Biochemist: The target is a PD-(D/E)XK endonuclease-like domain-containing protein from a Methanomicrobiales archaeon: MQRVKQEFCELPFVITFNGKRVTGKIDRLCERGDGTWMVIDYKSEGVVPEEYALVAETYAVSMGIYVEAARQILPGKTVEGWLYFTETGEFWNAGT

The starting design is a 72-residue minibinder: QNNIDVDKFEEYLDSADSNNEYLFELYEIVRKAIFKTRRQIKKASGEQKKELEKQFSRLMKLLKRLAKILLS

Structure prediction before any mutation:
Amino acid sequence: MQRVKQEFCELPFVITFNGKRVTGKIDRLCERGDGTWMVIDYKSEGVVPEEYALVAETYAVSMGIYVEAARQILPGKTVEGWLYFTETGEFWNAGT
Amino acid sequence: QNNIDVDKFEEYLDSADSNNEYLFELYEIVRKAIFKTRRQIKKASGEQKKELEKQFSRLMKLLKRLAKILLS
Repeated sequence: MQRVKQEFCELPFVITFNGKRVTGKIDRLCERGDGTWMVIDYKSEGVVPEEYALVAETYAVSMGIYVEAARQILPGKTVEGWLYFTETGEFWNAGT
Repeated sequence: QNNIDVDKFEEYLDSADSNNEYLFELYEIVRKAIFKTRRQIKKASGEQKKELEKQFSRLMKLLKRLAKILLS
């Protein structure tokens, strides 16, 4: 079971992304014991394994925006993006 | 019904300024509608299924357009 030092849930943001004003909410932003911050987005849409390619295609932009927002909120911190699929209980690293 | 009007979304995007702060909210609305439509397709048959598949394809094209704007 992961141990987190700090966390924020449903964290609203307003950032500039590629020259555009972007607003949204991060489902969960939490600091791991090693000081790495995780952006976690919960996918409760009932996704099954044959839909994972569709998720990857449609969610990459969203995760990129969430991670960028977290990096602007937490300058100088290491930030990772993660998807959590509530139907399967799987964590997926959304990459760099 | 409770379907996204893709034509109205596209008209809005054609006329919007580049600093539209709601673009990501629109992206998320469309993304959720894509998965909702996919669930409806799984339960549907015949002409209803074909109509839902057309809507799914239109929503995917709209999502790709929004992605292109957001990433540009």

How does it sit?

Structural biologist: Its second and third helices lie against the target's helical stretch from Glu51 to Tyr66, and its C-terminus reaches target Asn18 and Lys20. All structures and binding effects here are computed, not measured. Each design is compared with the incumbent, the best so far.

Biochemist: Take the binder mutations Glu21Asp and Leu71Gln. Glu21 pairs with target Arg21; Leu71 touches target Phe17, Asn18 and Val61.

Structural biologist: They are predicted to be harmless. Aspartate keeps the salt bridge, and glutamine gives up only Phe17. A tie leaves the incumbent in place.

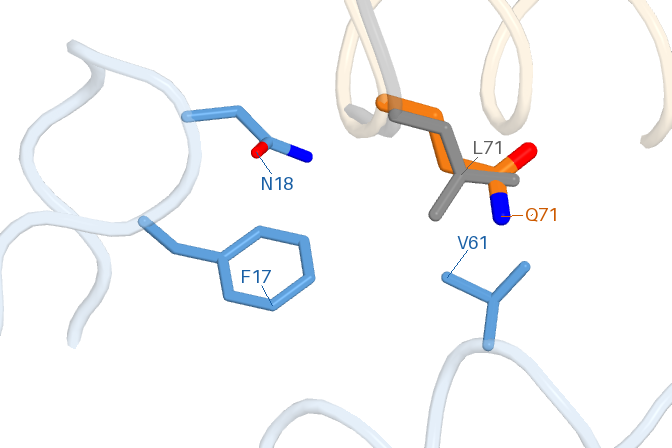
Leu71Gln near Phe17, Asn18 and Val61, with old side chains gray, new ones orange and target residues blue. In every panel, a dashed line is a polar contact in that particular model; a bond that most other predictions lack is treated as absent in the text.

Biochemist: What about Arg31Tyr with Leu70Thr? Arg31 meets target Glu45, Thr58 and Tyr59, near positive Lys43. Leu70 touches target Val61 and hydrogen-bonds to Asn18 through its backbone.

Structural biologist: Computed binding goes down. Tyrosine rests against Glu45 and Val55 without a salt bridge, and threonine loses the Asn18 bond. Either could be responsible.

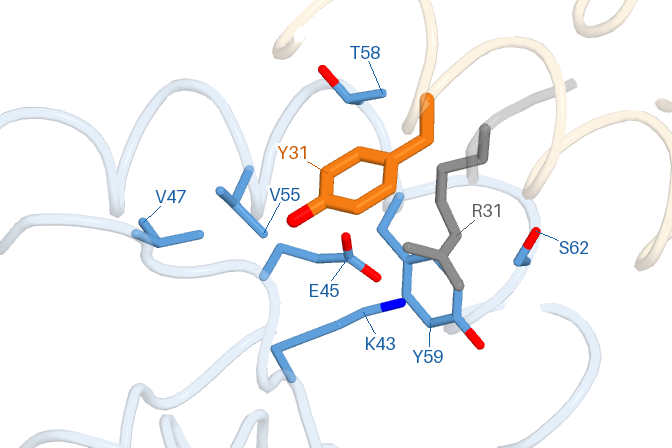
Arg31Tyr near target Lys43, Glu45, Val55 and Tyr59.

Biochemist: And Ile69Val with Leu70Lys? Their backbones currently bond to target Lys20 and Asn18.

Structural biologist: That design comes out far behind in the prediction. Both bonds vanish, and the new lysine only grazes Lys20. A charge replacing leucine may unseat this end.

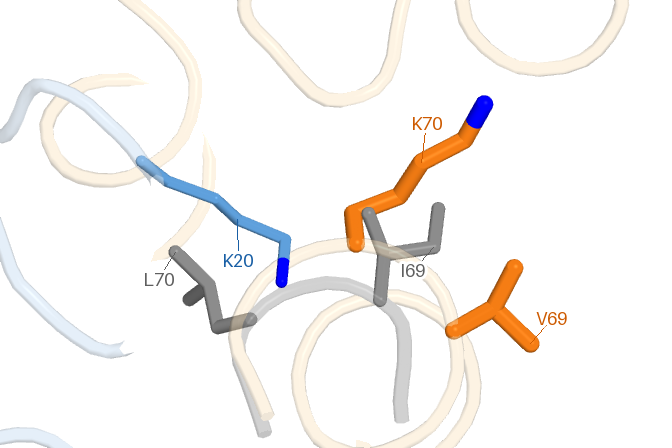
Leu70Lys and Ile69Val near target Lys20, with the old binder laid onto the new pose.

Biochemist: Glu21Arg, Leu23Phe and Leu70Phe? Leu23 has no steady contact; the others hold target Arg21, Asn18 and Val61.

Structural biologist: The combination is predicted to be harmful. Both phenylalanines reach target Ile65, but the Arg21 salt bridge goes, as does binder Ser72's backbone bond to Lys20. The rings may displace the C-terminus.

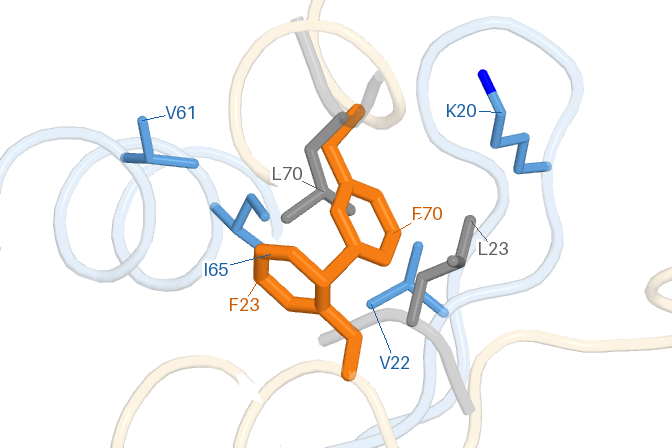
Leu70Phe and Leu23Phe near target Val22, Val61 and Ile65.

Biochemist: Ser18Leu, Glu21Gln and Arg38Leu? Ser18 brushes target Lys20, while Glu21 and Arg38 pair with target Arg21 and Glu51.

Structural biologist: Down goes computed binding. Leu18 finds no steady partner, Gln21 hydrogen-bonds to target Thr23, and Leu38 scarcely reaches Glu51. Losing that charge pair is a plausible cost.

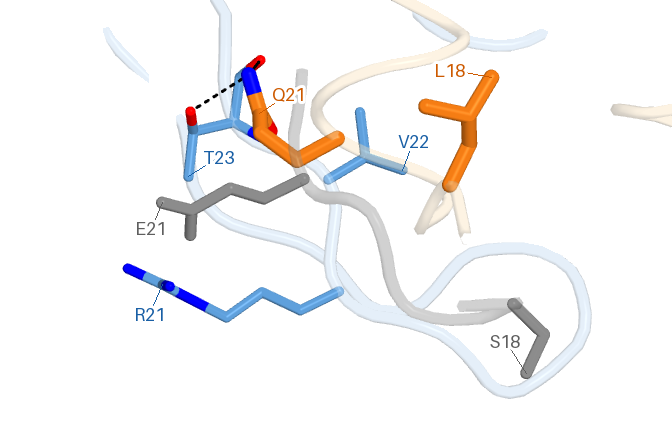
Glu21Gln and Ser18Leu near target Arg21 and Thr23.

Biochemist: Tyr27Phe and Glu28Asp look conservative. Tyr27 hydrogen-bonds to the backbone of target Thr58, and Glu28 to target Ser62 and Tyr66.

Structural biologist: They come out behind in the prediction. Those bonds disappear, although aspartate pairs with target Lys43. Tyrosine's hydroxyl, glutamate's reach or both seem to matter.

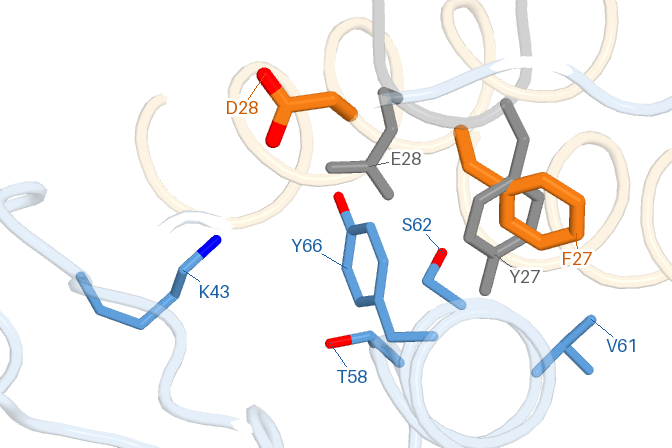
Tyr27Phe and Glu28Asp near target Lys43, Thr58, Ser62 and Tyr66.

Biochemist: Suppose Glu28Phe and Arg38Gln replace the partners of target Ser62, Tyr66 and Glu51.

Structural biologist: Computed binding goes down sharply. Phenylalanine makes no steady contact, and glutamine shifts to target Leu54. Removing polar anchors at both positions probably loosens the helix.

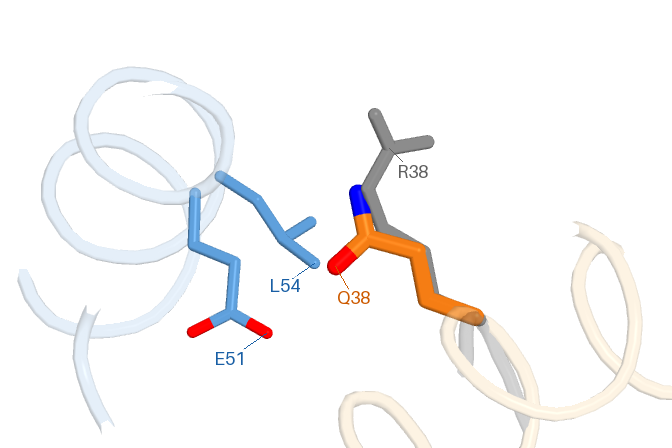
Arg38Gln near target Glu51 and Leu54, with the old binder laid onto the new pose.

Biochemist: Glu21Lys with Leu23Pro? One pairs with target Arg21, and the other has no steady partner.

Structural biologist: Harmless, the prediction says. Lysine loses contact and proline just skims Arg21, so that salt bridge looks dispensable.

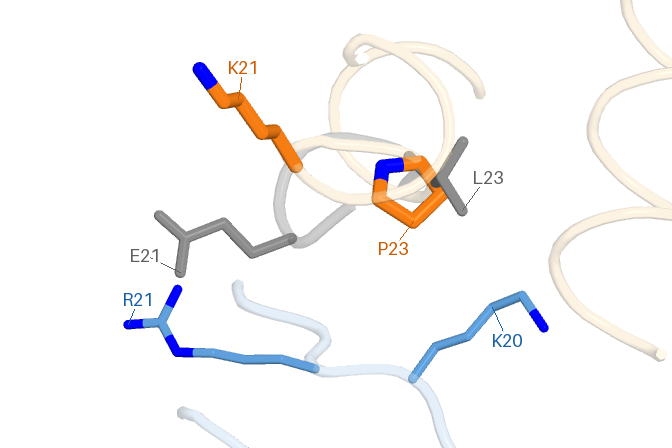
Glu21Lys and Leu23Pro near target Lys20 and Arg21.

Biochemist: Glu28Ser and Arg39Tyr? Glu28 bonds to target Ser62 and Tyr66, Arg39 to the backbone of target Glu45.

Structural biologist: They are predicted to be very harmful. The binder finds no reliable placement, so new contacts cannot be read. Serine may be too short to substitute for glutamate.

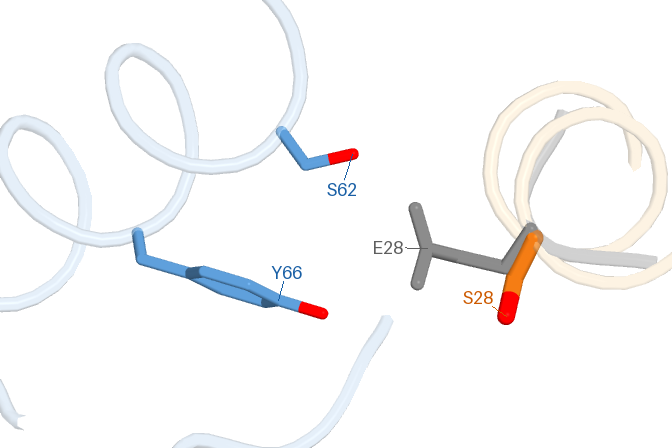
Glu28Ser near target Ser62 and Tyr66, with the variant laid onto the earlier pose.

Biochemist: How about Lys32Asp, Phe35Met and Leu71Asn? Lys32 grazes target Glu45, Phe35 covers Glu45, Leu54 and Val55, and Leu71 touches Phe17, Asn18 and Val61.

Structural biologist: This design comes out ahead in the prediction and becomes the incumbent. Methionine settles against target Val55 and Tyr59, while Asp32 and Asn71 touch only lightly. Binder Arg31 leaves Lys43 and bonds to Ser62 and Tyr66. Flexible methionine may let the helix seat better, but no mutation is isolated.

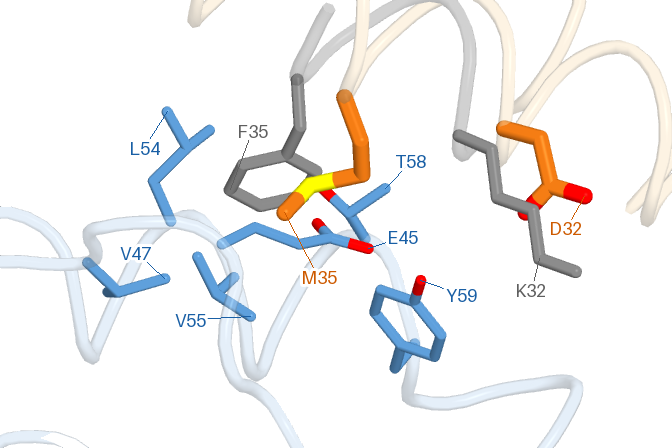
Phe35Met and Lys32Asp near target Glu45, Val55 and Tyr59.

Biochemist: From there, Asp32Glu, Arg38Leu and Arg39Ser? Asp32 brushes target Tyr59; the arginines pair with target Glu51 and Glu45.

Structural biologist: Computed binding goes down. Leucine makes only glancing contact, and the others nothing steady. This acidic patch probably favors positive partners.

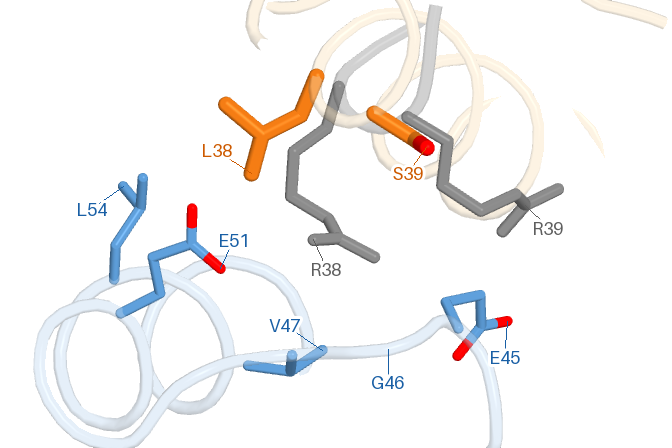
Arg38Leu and Arg39Ser near target Glu45 and Glu51.

Biochemist: Arg31Tyr with Leu63Asn? Arg31 now contacts target Thr58, Tyr59, Ser62 and Tyr66, and Leu63 touches Thr58.

Structural biologist: The pair is predicted to be helpful, making a new incumbent. Tyrosine lies against target Lys43, Val55, Thr58 and Tyr59, asparagine bonds to Thr58's backbone, and binder Tyr27 gains bonds to the Ala60 and Val61 backbone. Arg31Tyr appeared in a losing design earlier, so its companions evidently matter.

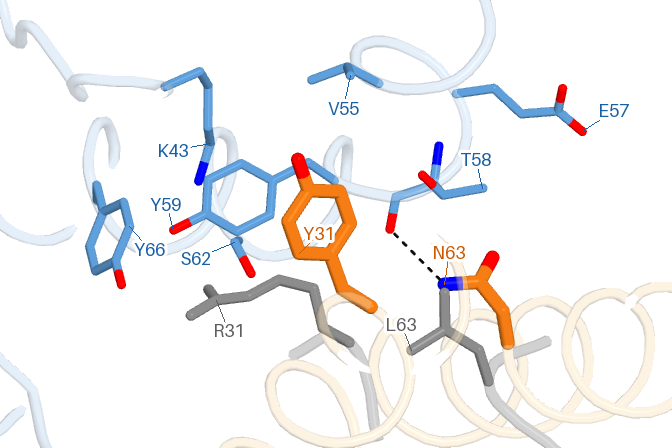
Arg31Tyr and Leu63Asn near target Lys43, Val55, Thr58 and Tyr59.

Biochemist: Asn19Ile, Phe24Leu and Arg39Phe? Asn19 and Arg39 skim target loops, while Phe24 sits against target Val22, Ser62, Ile65 and Tyr66.

Structural biologist: Computed binding holds level. Leucine keeps all but Tyr66, suggesting another sizeable hydrophobe suffices. Ile19 and Phe39 make little or no contact.

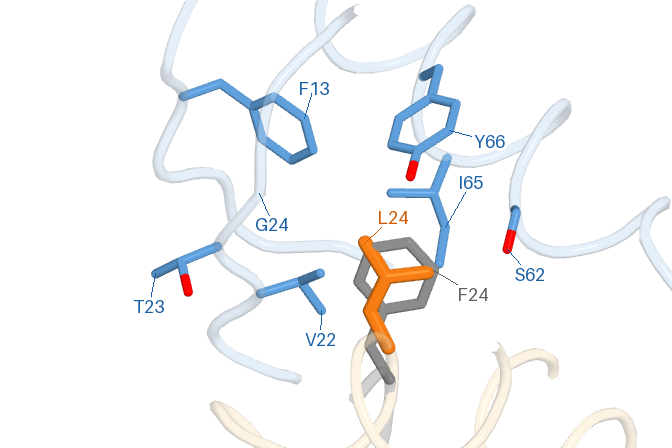
Phe24Leu near target Val22, Ser62, Ile65 and Tyr66.

Biochemist: Phe24Gln at that same patch, with Met60Phe and Leu70Ala? Met60 touches target Leu54 and Thr58; Leu70 touches Val61.

Structural biologist: In the prediction, it falls far behind. Glutamine bonds to target Ser62 but leaves Val22, phenylalanine trades Leu54 for Glu57, and alanine loses Val61. Binder Tyr27 also loses backbone bonds. Poorer hydrophobic packing is a likely cause.

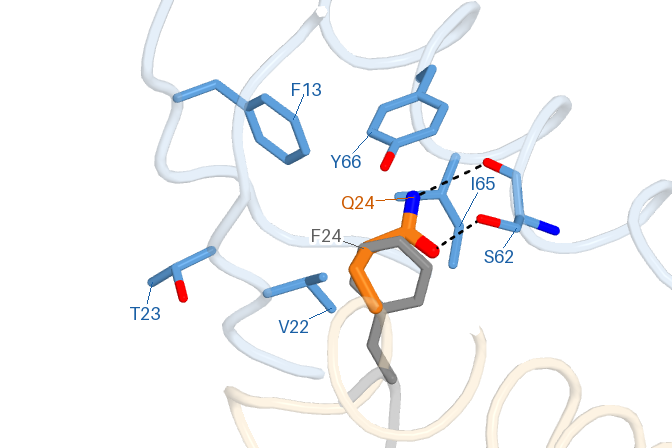
Phe24Gln near target Val22, Ser62, Ile65 and Tyr66.

Biochemist: Glu21Thr and Tyr27Leu? Glu21 pairs with target Arg21, and Tyr27 bonds to the backbone of target Thr58, Ala60 and Val61.

Structural biologist: They are predicted to be harmful. Threonine only grazes Arg21; leucine touches Val61 and Ser62 but cannot make those bonds. Since position 21 tolerated lysine, I suspect the missing tyrosine.

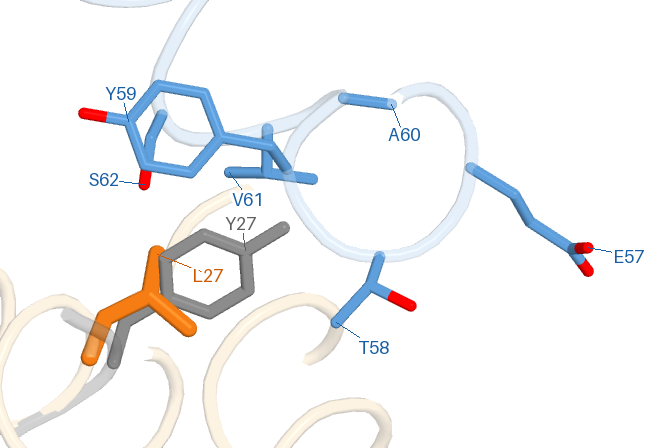
Tyr27Leu near target Thr58, Ala60, Val61 and Ser62.

Biochemist: Glu21Asp and Lys42Arg keep the charges that pair with target Arg21 and Glu51. Any effect?

Structural biologist: The prediction is a tie. Aspartate drifts from Arg21, while arginine retains Glu51 and adds target Gly46 and Val48. Either positive residue seems adequate.

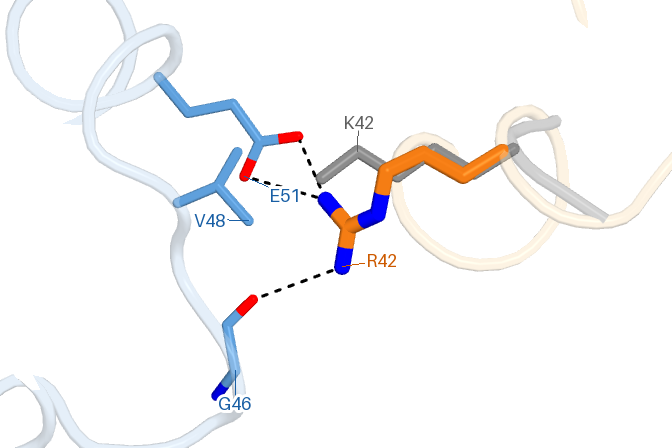
Lys42Arg near target Gly46, Val48 and Glu51.

Biochemist: Glu21Asp, Phe24Ser and Tyr31Leu? These face target Arg21, the Ile65 patch and the surface from Lys43 to Tyr59, respectively.

Structural biologist: Computed binding goes down a long way. Aspartate keeps its salt bridge, but serine loses target Ser62, Ile65 and Tyr66, and leucine loses Lys43 and Val55. Binder Tyr27 sheds backbone bonds too, perhaps because its bulky neighbors position it.

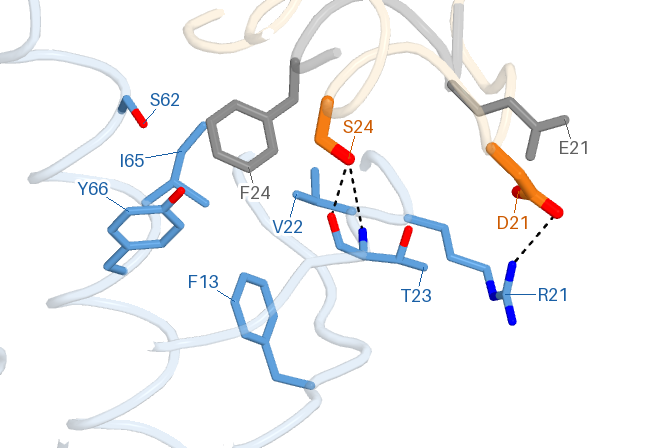
Phe24Ser and Glu21Asp near target Arg21, Val22 and Ile65.

Biochemist: Glu21Asp with Glu25Arg? Glu21 pairs with target Arg21; Glu25 has no steady contact.

Structural biologist: They are predicted to be harmless. The salt bridge survives, and Arg25 stays off the target, probably explaining the tolerated charge reversal.

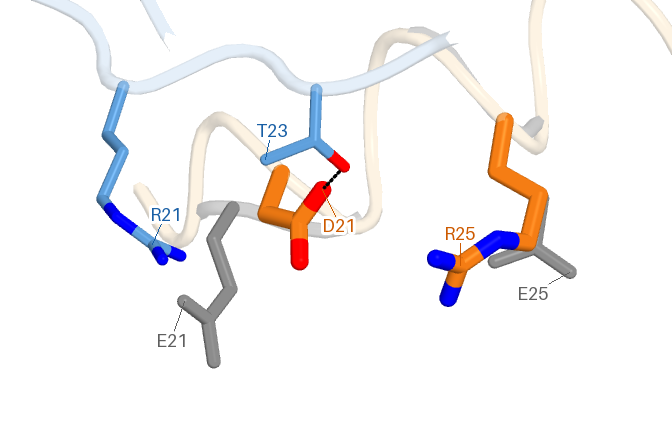
Glu21Asp and Glu25Arg near target Arg21 and Thr23.

Biochemist: Arg38Tyr, Arg39Glu and Asn63Tyr? Arg38 pairs with target Glu51, Arg39 skims the Glu45 loop, and Asn63 bonds to target Thr58.

Structural biologist: That design comes out far behind in the prediction. The tyrosines hydrogen-bond to Glu51 and Thr58, but a salt bridge goes, glutamate sits near acidic Glu45, and binder Tyr27 loses backbone bonds. Charge mismatch and crowding may both contribute.

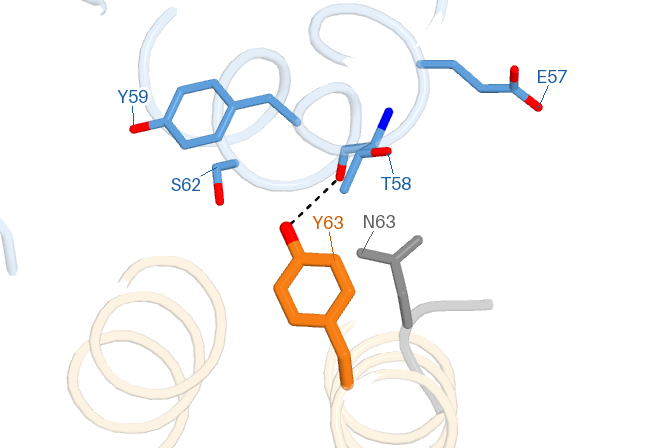
Asn63Tyr near target Glu57, Thr58, Tyr59 and Ser62.

Biochemist: Which design is best overall?

Structural biologist: The incumbent carrying Arg31Tyr, Lys32Asp, Phe35Met, Leu63Asn and Leu71Asn. It comes out far ahead of the start in the prediction, with a confidently modelled interface: QNNIDVDKFEEYLDSADSNNEYLFELYEIVYDAIMKTRRQIKKASGEQKKELEKQFSRLMKLNKRLAKILNS

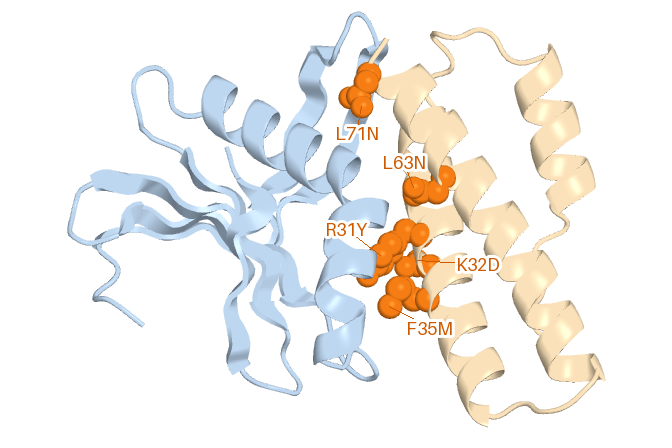
The final complex, target pale blue and binder pale orange, with changed side chains as orange spheres.

Biochemist: So what does this target want?

Structural biologist: The predictions favor a sizeable hydrophobe at binder position 24, against target Val22 and Ile65; tyrosine at 27, bonding to the backbone around Thr58 to Val61; and glutamate at 28, reaching Ser62 and Tyr66. Tyr31, Met35 and Asn63 suit the surface around target Val55 and Thr58, though each arrived with other mutations. Positive residues at 38 and 42 match target Glu51, and leucine at 70 covers Val61 while the C-terminal backbone holds Asn18 and Lys20.

Binder positions 21, 25 and 71 appear more forgiving. Judging from combined mutations, the predictions argue against polar residues at 24, replacing Tyr27, Glu28 or Leu70, and removing positive charge opposite the target's acidic patch.